The target was a chromo domain-containing protein from rosids.

Target sequence: MKDLSRDESKRAPITVVTAFDKDVEYILADRVIQKRGVPNYTEYLVKWKGLPDSEVSWERGDTLWQFTEHIQQYKDEDATMTS

Starting antibody Fv, with heavy (HC) and light (LC) chains each numbered sequentially: VH: EVQLQQSGAELVKPGASVKLSCTASGFDVRFHIMHWVKQRPEQGLEWIGRILPVIDEIKYDPKFQGKATITADTSSNTAYLQLSSLTSEDTAVYYCARGTNMGYWGQGTTLTVSS VL: DIVLTQSQKFMSTSVGDRVSVTCKASQNYGNQVAWYQQKPGQSPKALIYSATSRFSGVPDRFTGSGSGTDFTLTISNVQSEDLAEYFCQQQDIDLVTFGGGTKLEIK

Backbone model:
């Protein structure tokens, strides 16, 4: 079914959508960044699907809004203790 | 099931070096932060450092710079702690732990440094 | 430099009581604070992460609270098996620090 994409009321800012043109395979780690005068923020270490381990990168959590399931899976696994 | 199996107790002389191991099962050590923690009998827990093997990122507490060397061997799924120039101050139990929040701990390795 | 102070080295309580273990950071490094339980002869076990979140499987009588520089582990309805030493831990990007520990005795 073809969507009539000429409806301008549905447009999102293109720059936000194009921040990542690749997919997350999984999240490896997290860290909190502390800078004077700003609130702390979380970065996640991302393994990108189809890219070698040398291409892992630290990304701000707020830029990973499309990958909340990957972040949640990581948090669940990291918060599991020895049973 | 996630498990961390540490090497057996060591009795060594001052001035020697020792390499302690922490072998993982149930996960791939390449993709997880691995910490080392020291505990002396009348002292609390002291963080030594950590490694994230996939990017070879290693951090140390400054107190352990030059004393400790943390490595990992992804083919054997094992993290290592090497301690050099041993003194009686190095007598302790050494733990490995996995994850940003240290949710999984090994059973500990007792190191005794004695003349 | 993170300095974590657990001002009470020893605490004594009774089964059924409510007890609070305190932890004070030398400055505000955010809420990356964890709590660990170590029973005699055992490895530490994780209880709380991110100041307030329980690890999976930890009983709900263990509650983490606080923010900024002041953090608390509260044990309600204390059980005999809660005899242990309790450590807080804080981390930033480069450094992890443990508090000095609080030994909880059950009388």
């Amino acid at each position: 079914m073809k969507d009539l994409s000429r409806d301008e009321s549905k447009r999102a800012p293109i720059t936000v959508v194009t921040a990542f043109d690749k997919d997350v395979e999984y999240i490896l780690a997290d860290r909190v960044i502390q800078k004077r005068g700003v609130p702390n923020y979380t970065e996640y270490l991302v393994k990108w699907k189809g890219l070698p381990d040398s291409e892992v990168s630290w990304e701000r959590g707020d830029t990973l809004w499309q990958f909340t399931e990957h972040i949640q899976q990581y948090k669940d696994e990291d918060a599991t203790m020895t049973s | 099931e996630v498990q961390l199996q540490q090497s057996g107790a060591e009795l060594v002389k001052p001035g020697a070096s020792v390499k302690l191991s922490c072998t993982a099962s149930g996960f791939d050590v390449r993709f997880h932060i691995m910490h080392w923690v020291k505990q002396r009998p009348e002292q609390g827990l002291e963080w030594i450092g950590r490694i994230l093997p996939v990017i070879d990122e290693i951090k140390y507490d400054p107190k352990f710079q030059g004393k400790a060397t943390i490595t990992a061997d992804t083919s054997s799924n094992t993290a290592y702690l090497q301690l050099s120039s041993l003194t009686s101050e190095d007598t302790a139990v050494y733990y490995c732990a996995r994850g940003t929040n240290m949710g999984y701990w090994g059973q500990g390795t007792t190191l005794t440094v004695s003349s | 430099d993170i300095v974590l102070t657990q001002s009470q080295k020893f605490m004594s309580t009774s089964v059924g009581d409510r007890v609070s273990v305190t932890c004070k950071a030398s400055q505000n490094y955010g809420n990356q604070v964890a709590w660990y339980q170590q029973k005699p002869g055992q490895s530490p076990k994780a209880l709380i992460y991110s100041a307030t979140s329980r690890f999976s499987g930890v009983p709900d009588r263990f509650t983490g609270s606080g923010s900024g520089t002041d953090f608390t582990l509260t044990i309600s309805n204390v059980q005999s098996e809660d005899l242990a030493e309790y450590f807080c831990q804080q981390q930033d990007i480069d450094l992890v620090t443990f508090g000095g520990g609080t030994k909880l005795e059950i009388k």

All structures and binding effects described here came from computation, not measurement.

## Trial 1: HC Y104F

HC Y104, in CDR-H3, lay against target loop residues T80, M81 and T82. Y104F likely left complex formation unaffected, and the starting design remained the incumbent. Phenylalanine touched the same residues, suggesting that the hydroxyl added little.

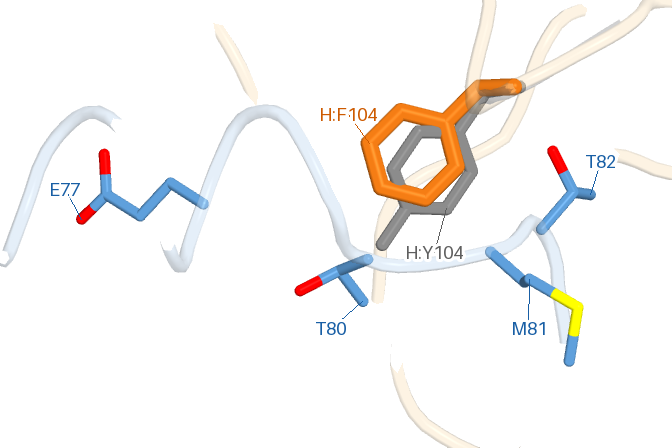
HC Y104F near target E77, T80, M81 and T82, with the old side chain gray, the new one orange and target residues blue. Only one of the repeated predictions is pictured each time, with dashes for its possible hydrogen bonds; the text counts only contacts that most of the models share.

## Trial 2: HC F31L

HC F31, in CDR-H1, touched target Y26, L28 and D53. Modelled with the target, the F31L variant was seemingly a stronger binder and became the incumbent. Leucine kept only the Y26 contact. A smaller hydrophobic group may have fitted more easily, but the contacts alone did not explain the gain.

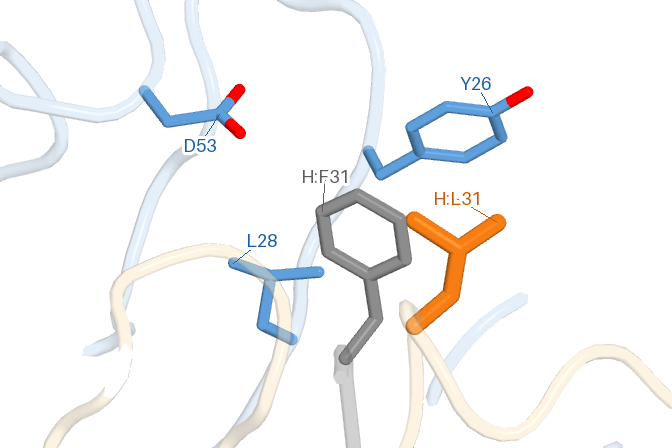
HC F31L beside target Y26, L28 and D53.

## Trial 3: HC R30Y + H32K

In CDR-H1, HC R30 formed a salt bridge with target D53, and HC H32 hydrogen-bonded to target E77. For binding, R30Y + H32K was predicted to be inconsequential, and the incumbent stayed. Tyrosine rested against D53 while lysine paired with E77, so one salt bridge may have offset the loss of another.

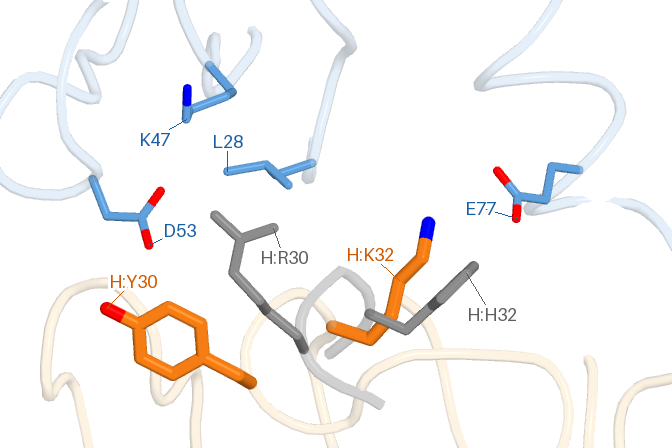
HC R30Y + H32K with target L28, K47, D53 and E77.

## Trial 4: HC N101R

HC N101, in CDR-H3, hydrogen-bonded to target D78 through both backbone and side chain. N101R likely favored complex formation by a large margin and entered the incumbent. Arginine kept the backbone bond, lay along D78 and formed salt bridges with target D30 and D78; HC R98 also paired with target E77. The longer side chain probably engaged this acidic patch more fully, though charge was not necessarily the cause.

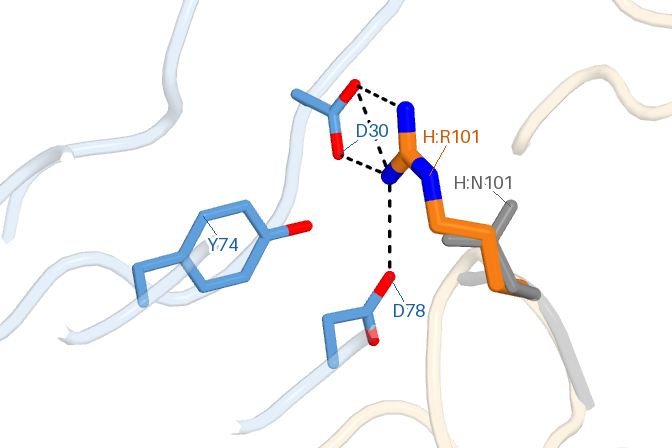
HC N101R near target D30, Y74 and D78.

## Trial 5: HC R30E

This replacement reversed the charge of HC R30, the salt-bridge partner of target D53. The modelled variant was seemingly a weaker binder and was discarded. Glutamate placed a negative charge beside D53, and the salt bridge from HC R98 to target E77 disappeared. Since neutral tyrosine had been tolerated alongside H32K, repulsion was a plausible cause.

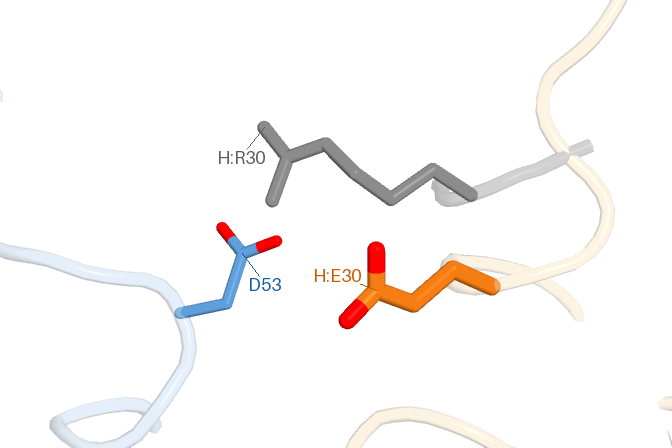
HC R30E beside target D53.

## Trial 6: HC Y104L

In the incumbent, HC Y104 touched target T80, M81 and T82 and hydrogen-bonded to T80. For predicted binding, Y104L was inconsequential, and it was not kept. Leucine touched only T82, which lost its bonds to the backbones of HC G103 and W105. New contacts with target E77 and A29 may have compensated.

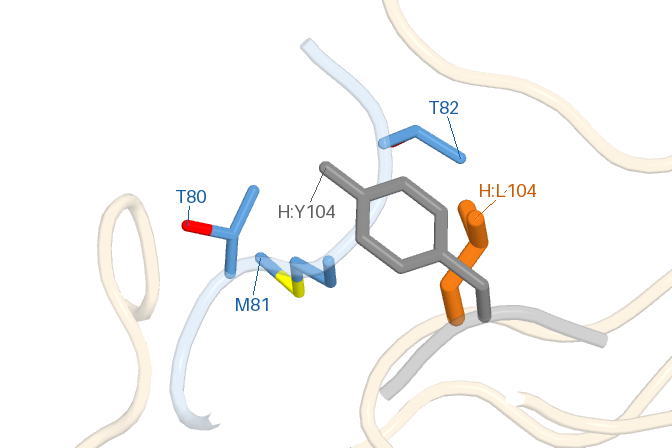
HC Y104L with target T80, M81 and T82.

## Trial 7: HC G103W

HC G103, in CDR-H3, shared a backbone hydrogen bond with target T82. G103W likely disfavored complex formation, so glycine stayed. Tryptophan touched target T80, but the T82 bond vanished and HC Y104 lost its hold on T80. The bulky ring probably obstructed the close approach of the two backbones.

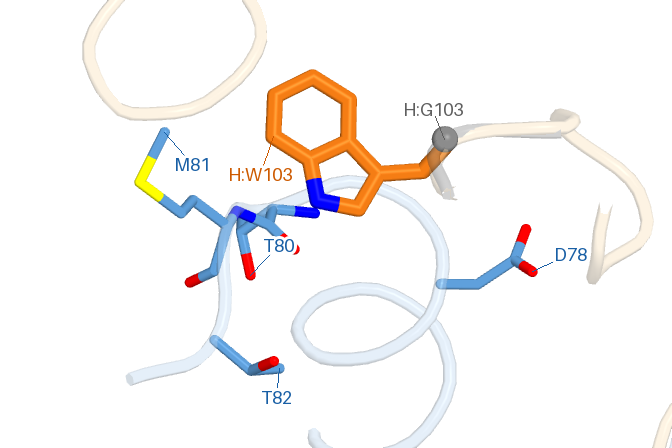
HC G103W near target D78, T80, M81 and T82.

## Trial 8: HC Y104S

Y104S exchanged the HC ring lying along target T80, M81 and T82 for a small polar group. Modelled in complex, the variant was seemingly no different as a binder, and the incumbent stood. Serine hydrogen-bonded to the T80 backbone and touched T82, suggesting that a ring was dispensable, even though HC G103 lost its bond to T82.

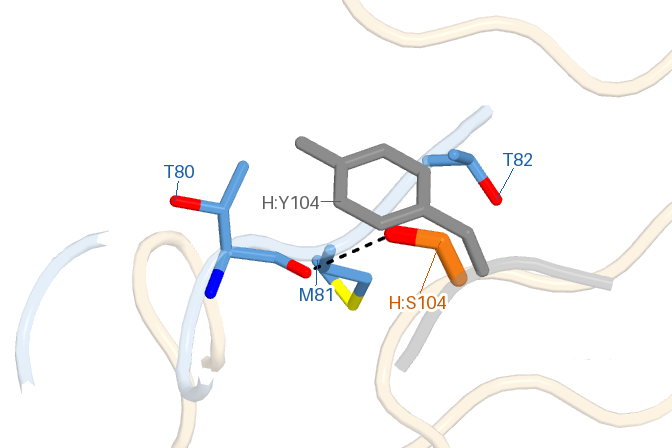
HC Y104S beside target T80, M81 and T82.

## Trial 9: LC N28Y

LC N28, in CDR-L1, only grazed target Q34. For binding to the target, N28Y was computed to be inconsequential and was set aside. Tyrosine found no lasting contact, probably because this position lay at the rim of the interface.

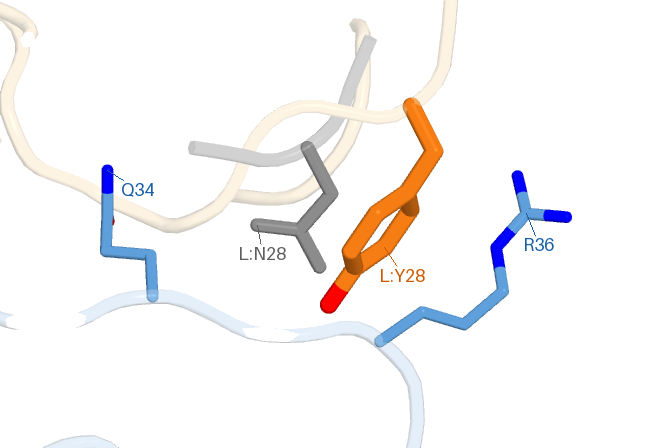
LC N28Y with target Q34 and R36.

## Trial 10: HC V54I + Y104I

HC V54, in CDR-H2, touched target D53, while HC Y104 still contacted target T80, M81 and T82. V54I + Y104I likely favored complex formation, and both replacements joined the incumbent. HC I54 reached target L28 and K47 as well as D53, and HC I104 lay against T80 and M81. Elsewhere, HC H32 engaged target E77 and HC I33 met target A29. A closer overall fit may have helped, but neither replacement could be credited alone.

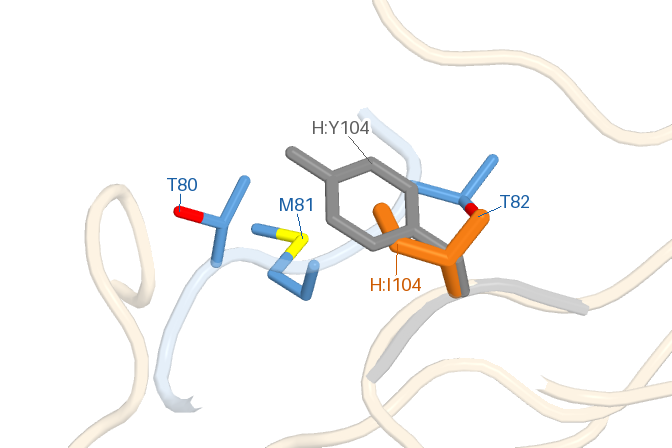
HC Y104I near target T80, M81 and T82.

## Trial 11: HC I54T

HC I54 sat against target L28, K47 and D53. In the modelled complex, the I54T variant seemed to bind no differently, so isoleucine stayed. Threonine, also branched but smaller and polar, retained L28 and D53, which suggested that the K47 contact mattered little.

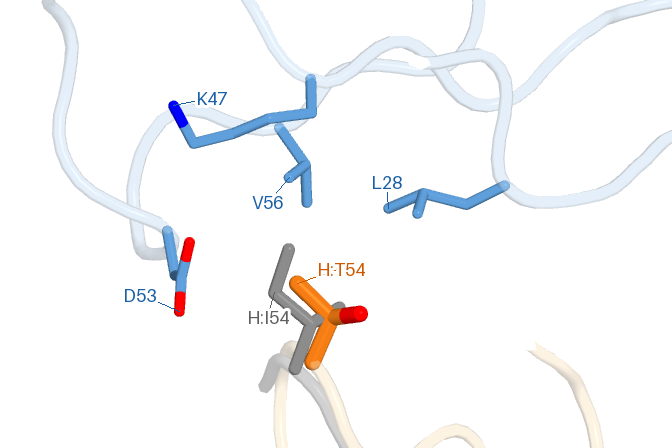
HC I54T with target L28, K47, D53 and V56.

## Trial 12: LC G30L

LC G30, in CDR-L1, made only faint contact with target Q34 and N40. The predicted effect of G30L on binding was negligible, and it was not adopted. Leucine reached target V32, but extra hydrophobic contact at this edge apparently offered little.

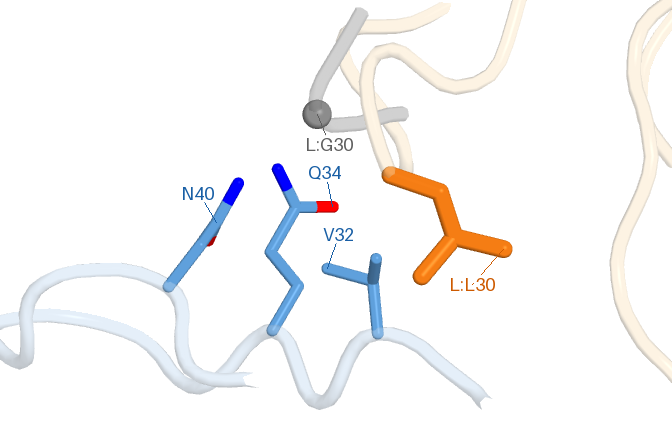
LC G30L near target V32, Q34 and N40.

## Trial 13: HC G103Q

G103Q put a flexible polar side chain on the HC glycine whose backbone bonded to target T82. It likely disfavored complex formation and was dropped. Glutamine bonded to the backbones of target E77 and D78, but the T82 bond was lost, as was the HC R101 backbone bond to D78. With tryptophan also unfavorable, the loop probably needed glycine's small size or flexibility. The T82 bond alone seemed an insufficient explanation, since Y104L and Y104S had lost it without penalty.

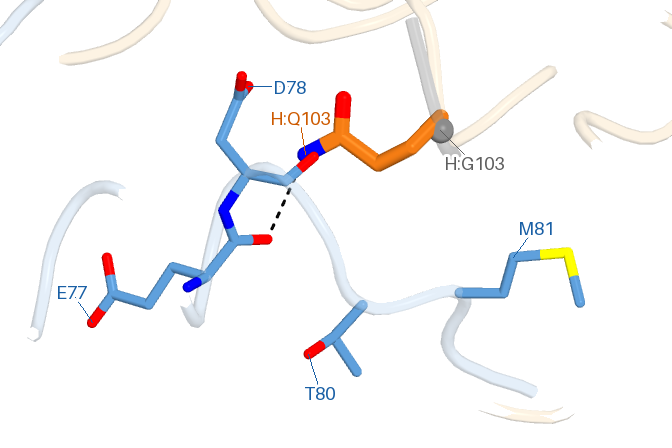
HC G103Q beside target E77, D78, T80 and M81.

## Trial 14: LC F55Y

LC F55, in CDR-L2, rested on target A79 and M81. The F55Y variant, modelled with the target, was seemingly an equivalent binder and was not retained. Tyrosine preserved both contacts, although LC S56 lost its backbone bond to A79. Either ring appeared to suit this nonpolar spot.

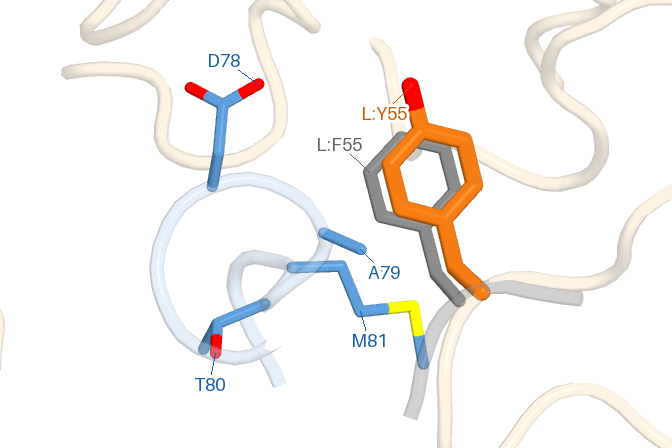
LC F55Y with target D78, A79, T80 and M81.

## Trial 15: HC R101N + I104Y

This pair restored the starting residues at HC R101, which bridged target D30 and D78, and HC I104, which touched target T80 and M81. For binding, R101N + I104Y was predicted to be harmful, and the incumbent held. Asparagine hydrogen-bonded to D78 but formed no salt bridges, while tyrosine added contact with target T82. Trial 4 and the tolerance of position 104 pointed toward R101N as the cause, though this trial did not isolate it.

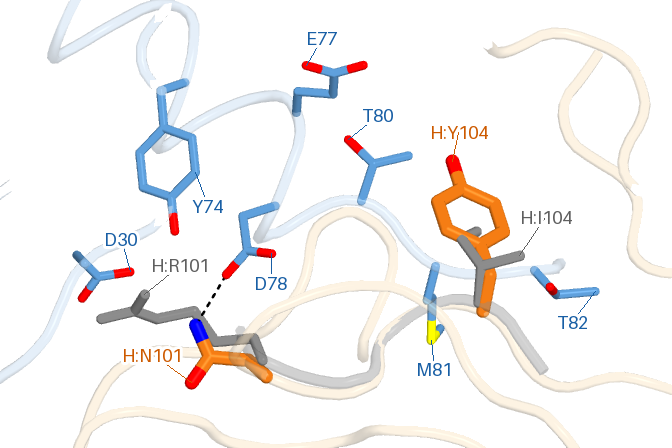
HC R101N + I104Y near target D30, Y74, E77, D78, T80, M81 and T82.

## Trial 16: HC L52I

HC L52, in CDR-H2, touched L45 on a target strand. L52I likely left complex formation unaffected, so leucine stayed. Isoleucine made the same contact, suggesting that either hydrophobic shape would serve.

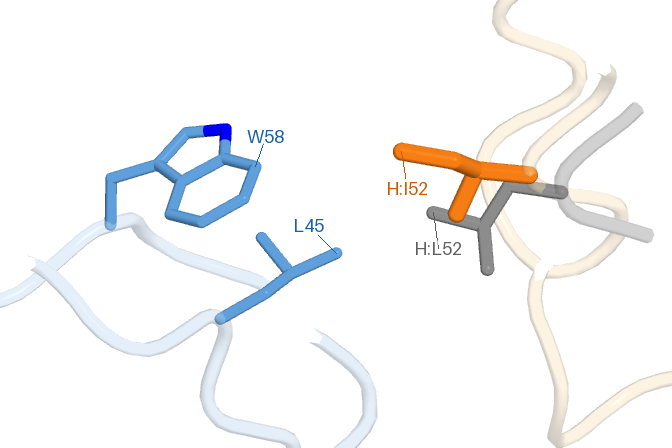
HC L52I beside target L45 and W58.

## Trial 17: HC R101L + LC Y29D

HC R101 paired with target D30 and D78, while LC Y29, in CDR-L1, brushed target Q34. Modelled in complex, the double variant was seemingly no different as a binder, and the incumbent remained. Leucine lacked the salt bridges but kept the backbone bond and lay against target D78 and A79; aspartate still only brushed Q34. Nonpolar contact may have substituted for charge pairing, although compensation by Y29D could not be excluded.

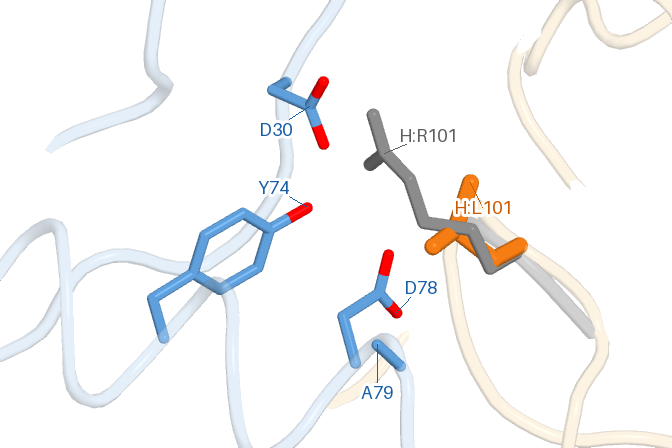
HC R101L with target D30, Y74, D78 and A79.

## What the predictions favored

The best design carried HC F31L + V54I + N101R + Y104I and was predicted to bind far better than the start, with a confidently modelled interface.

Final sequence: VH: EVQLQQSGAELVKPGASVKLSCTASGFDVRLHIMHWVKQRPEQGLEWIGRILPIIDEIKYDPKFQGKATITADTSSNTAYLQLSSLTSEDTAVYYCARGTRMGIWGQGTTLTVSS VL: DIVLTQSQKFMSTSVGDRVSVTCKASQNYGNQVAWYQQKPGQSPKALIYSATSRFSGVPDRFTGSGSGTDFTLTISNVQSEDLAEYFCQQQDIDLVTFGGGTKLEIK

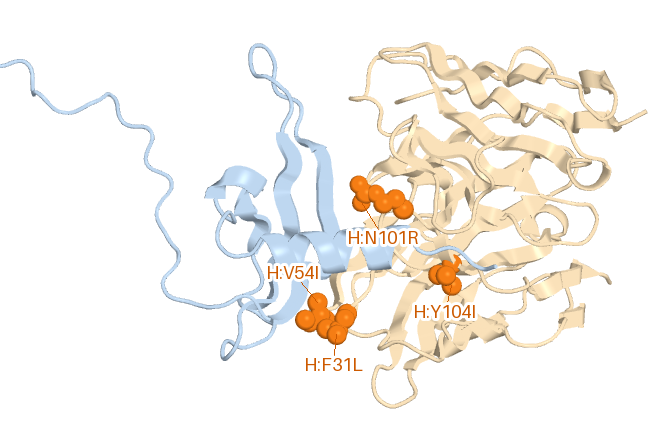
The final complex, with the target pale blue, the binder pale orange and the side chains that differ from the start as orange spheres.

CDR-H3 carried much of the modelled interface, meeting target D30 and the stretch from E77 to T82. The predictions strongly favored arginine over asparagine at HC 101, with leucine a possible alternative tested only in a pair. They favored glycine at HC 103, whereas HC 104 accepted aromatic, aliphatic and small polar side chains.

Against the target's strands, they favored leucine over phenylalanine at HC 31 and accepted leucine or isoleucine at HC 52 and isoleucine or threonine at HC 54. Phenylalanine or tyrosine at LC 55 covered target A79 and M81, while the CDR-L1 replacements brought no gain. The choices to avoid, by these predictions, were a negative charge at HC 30 beside target D53, added bulk at HC 103 and a return to asparagine at HC 101.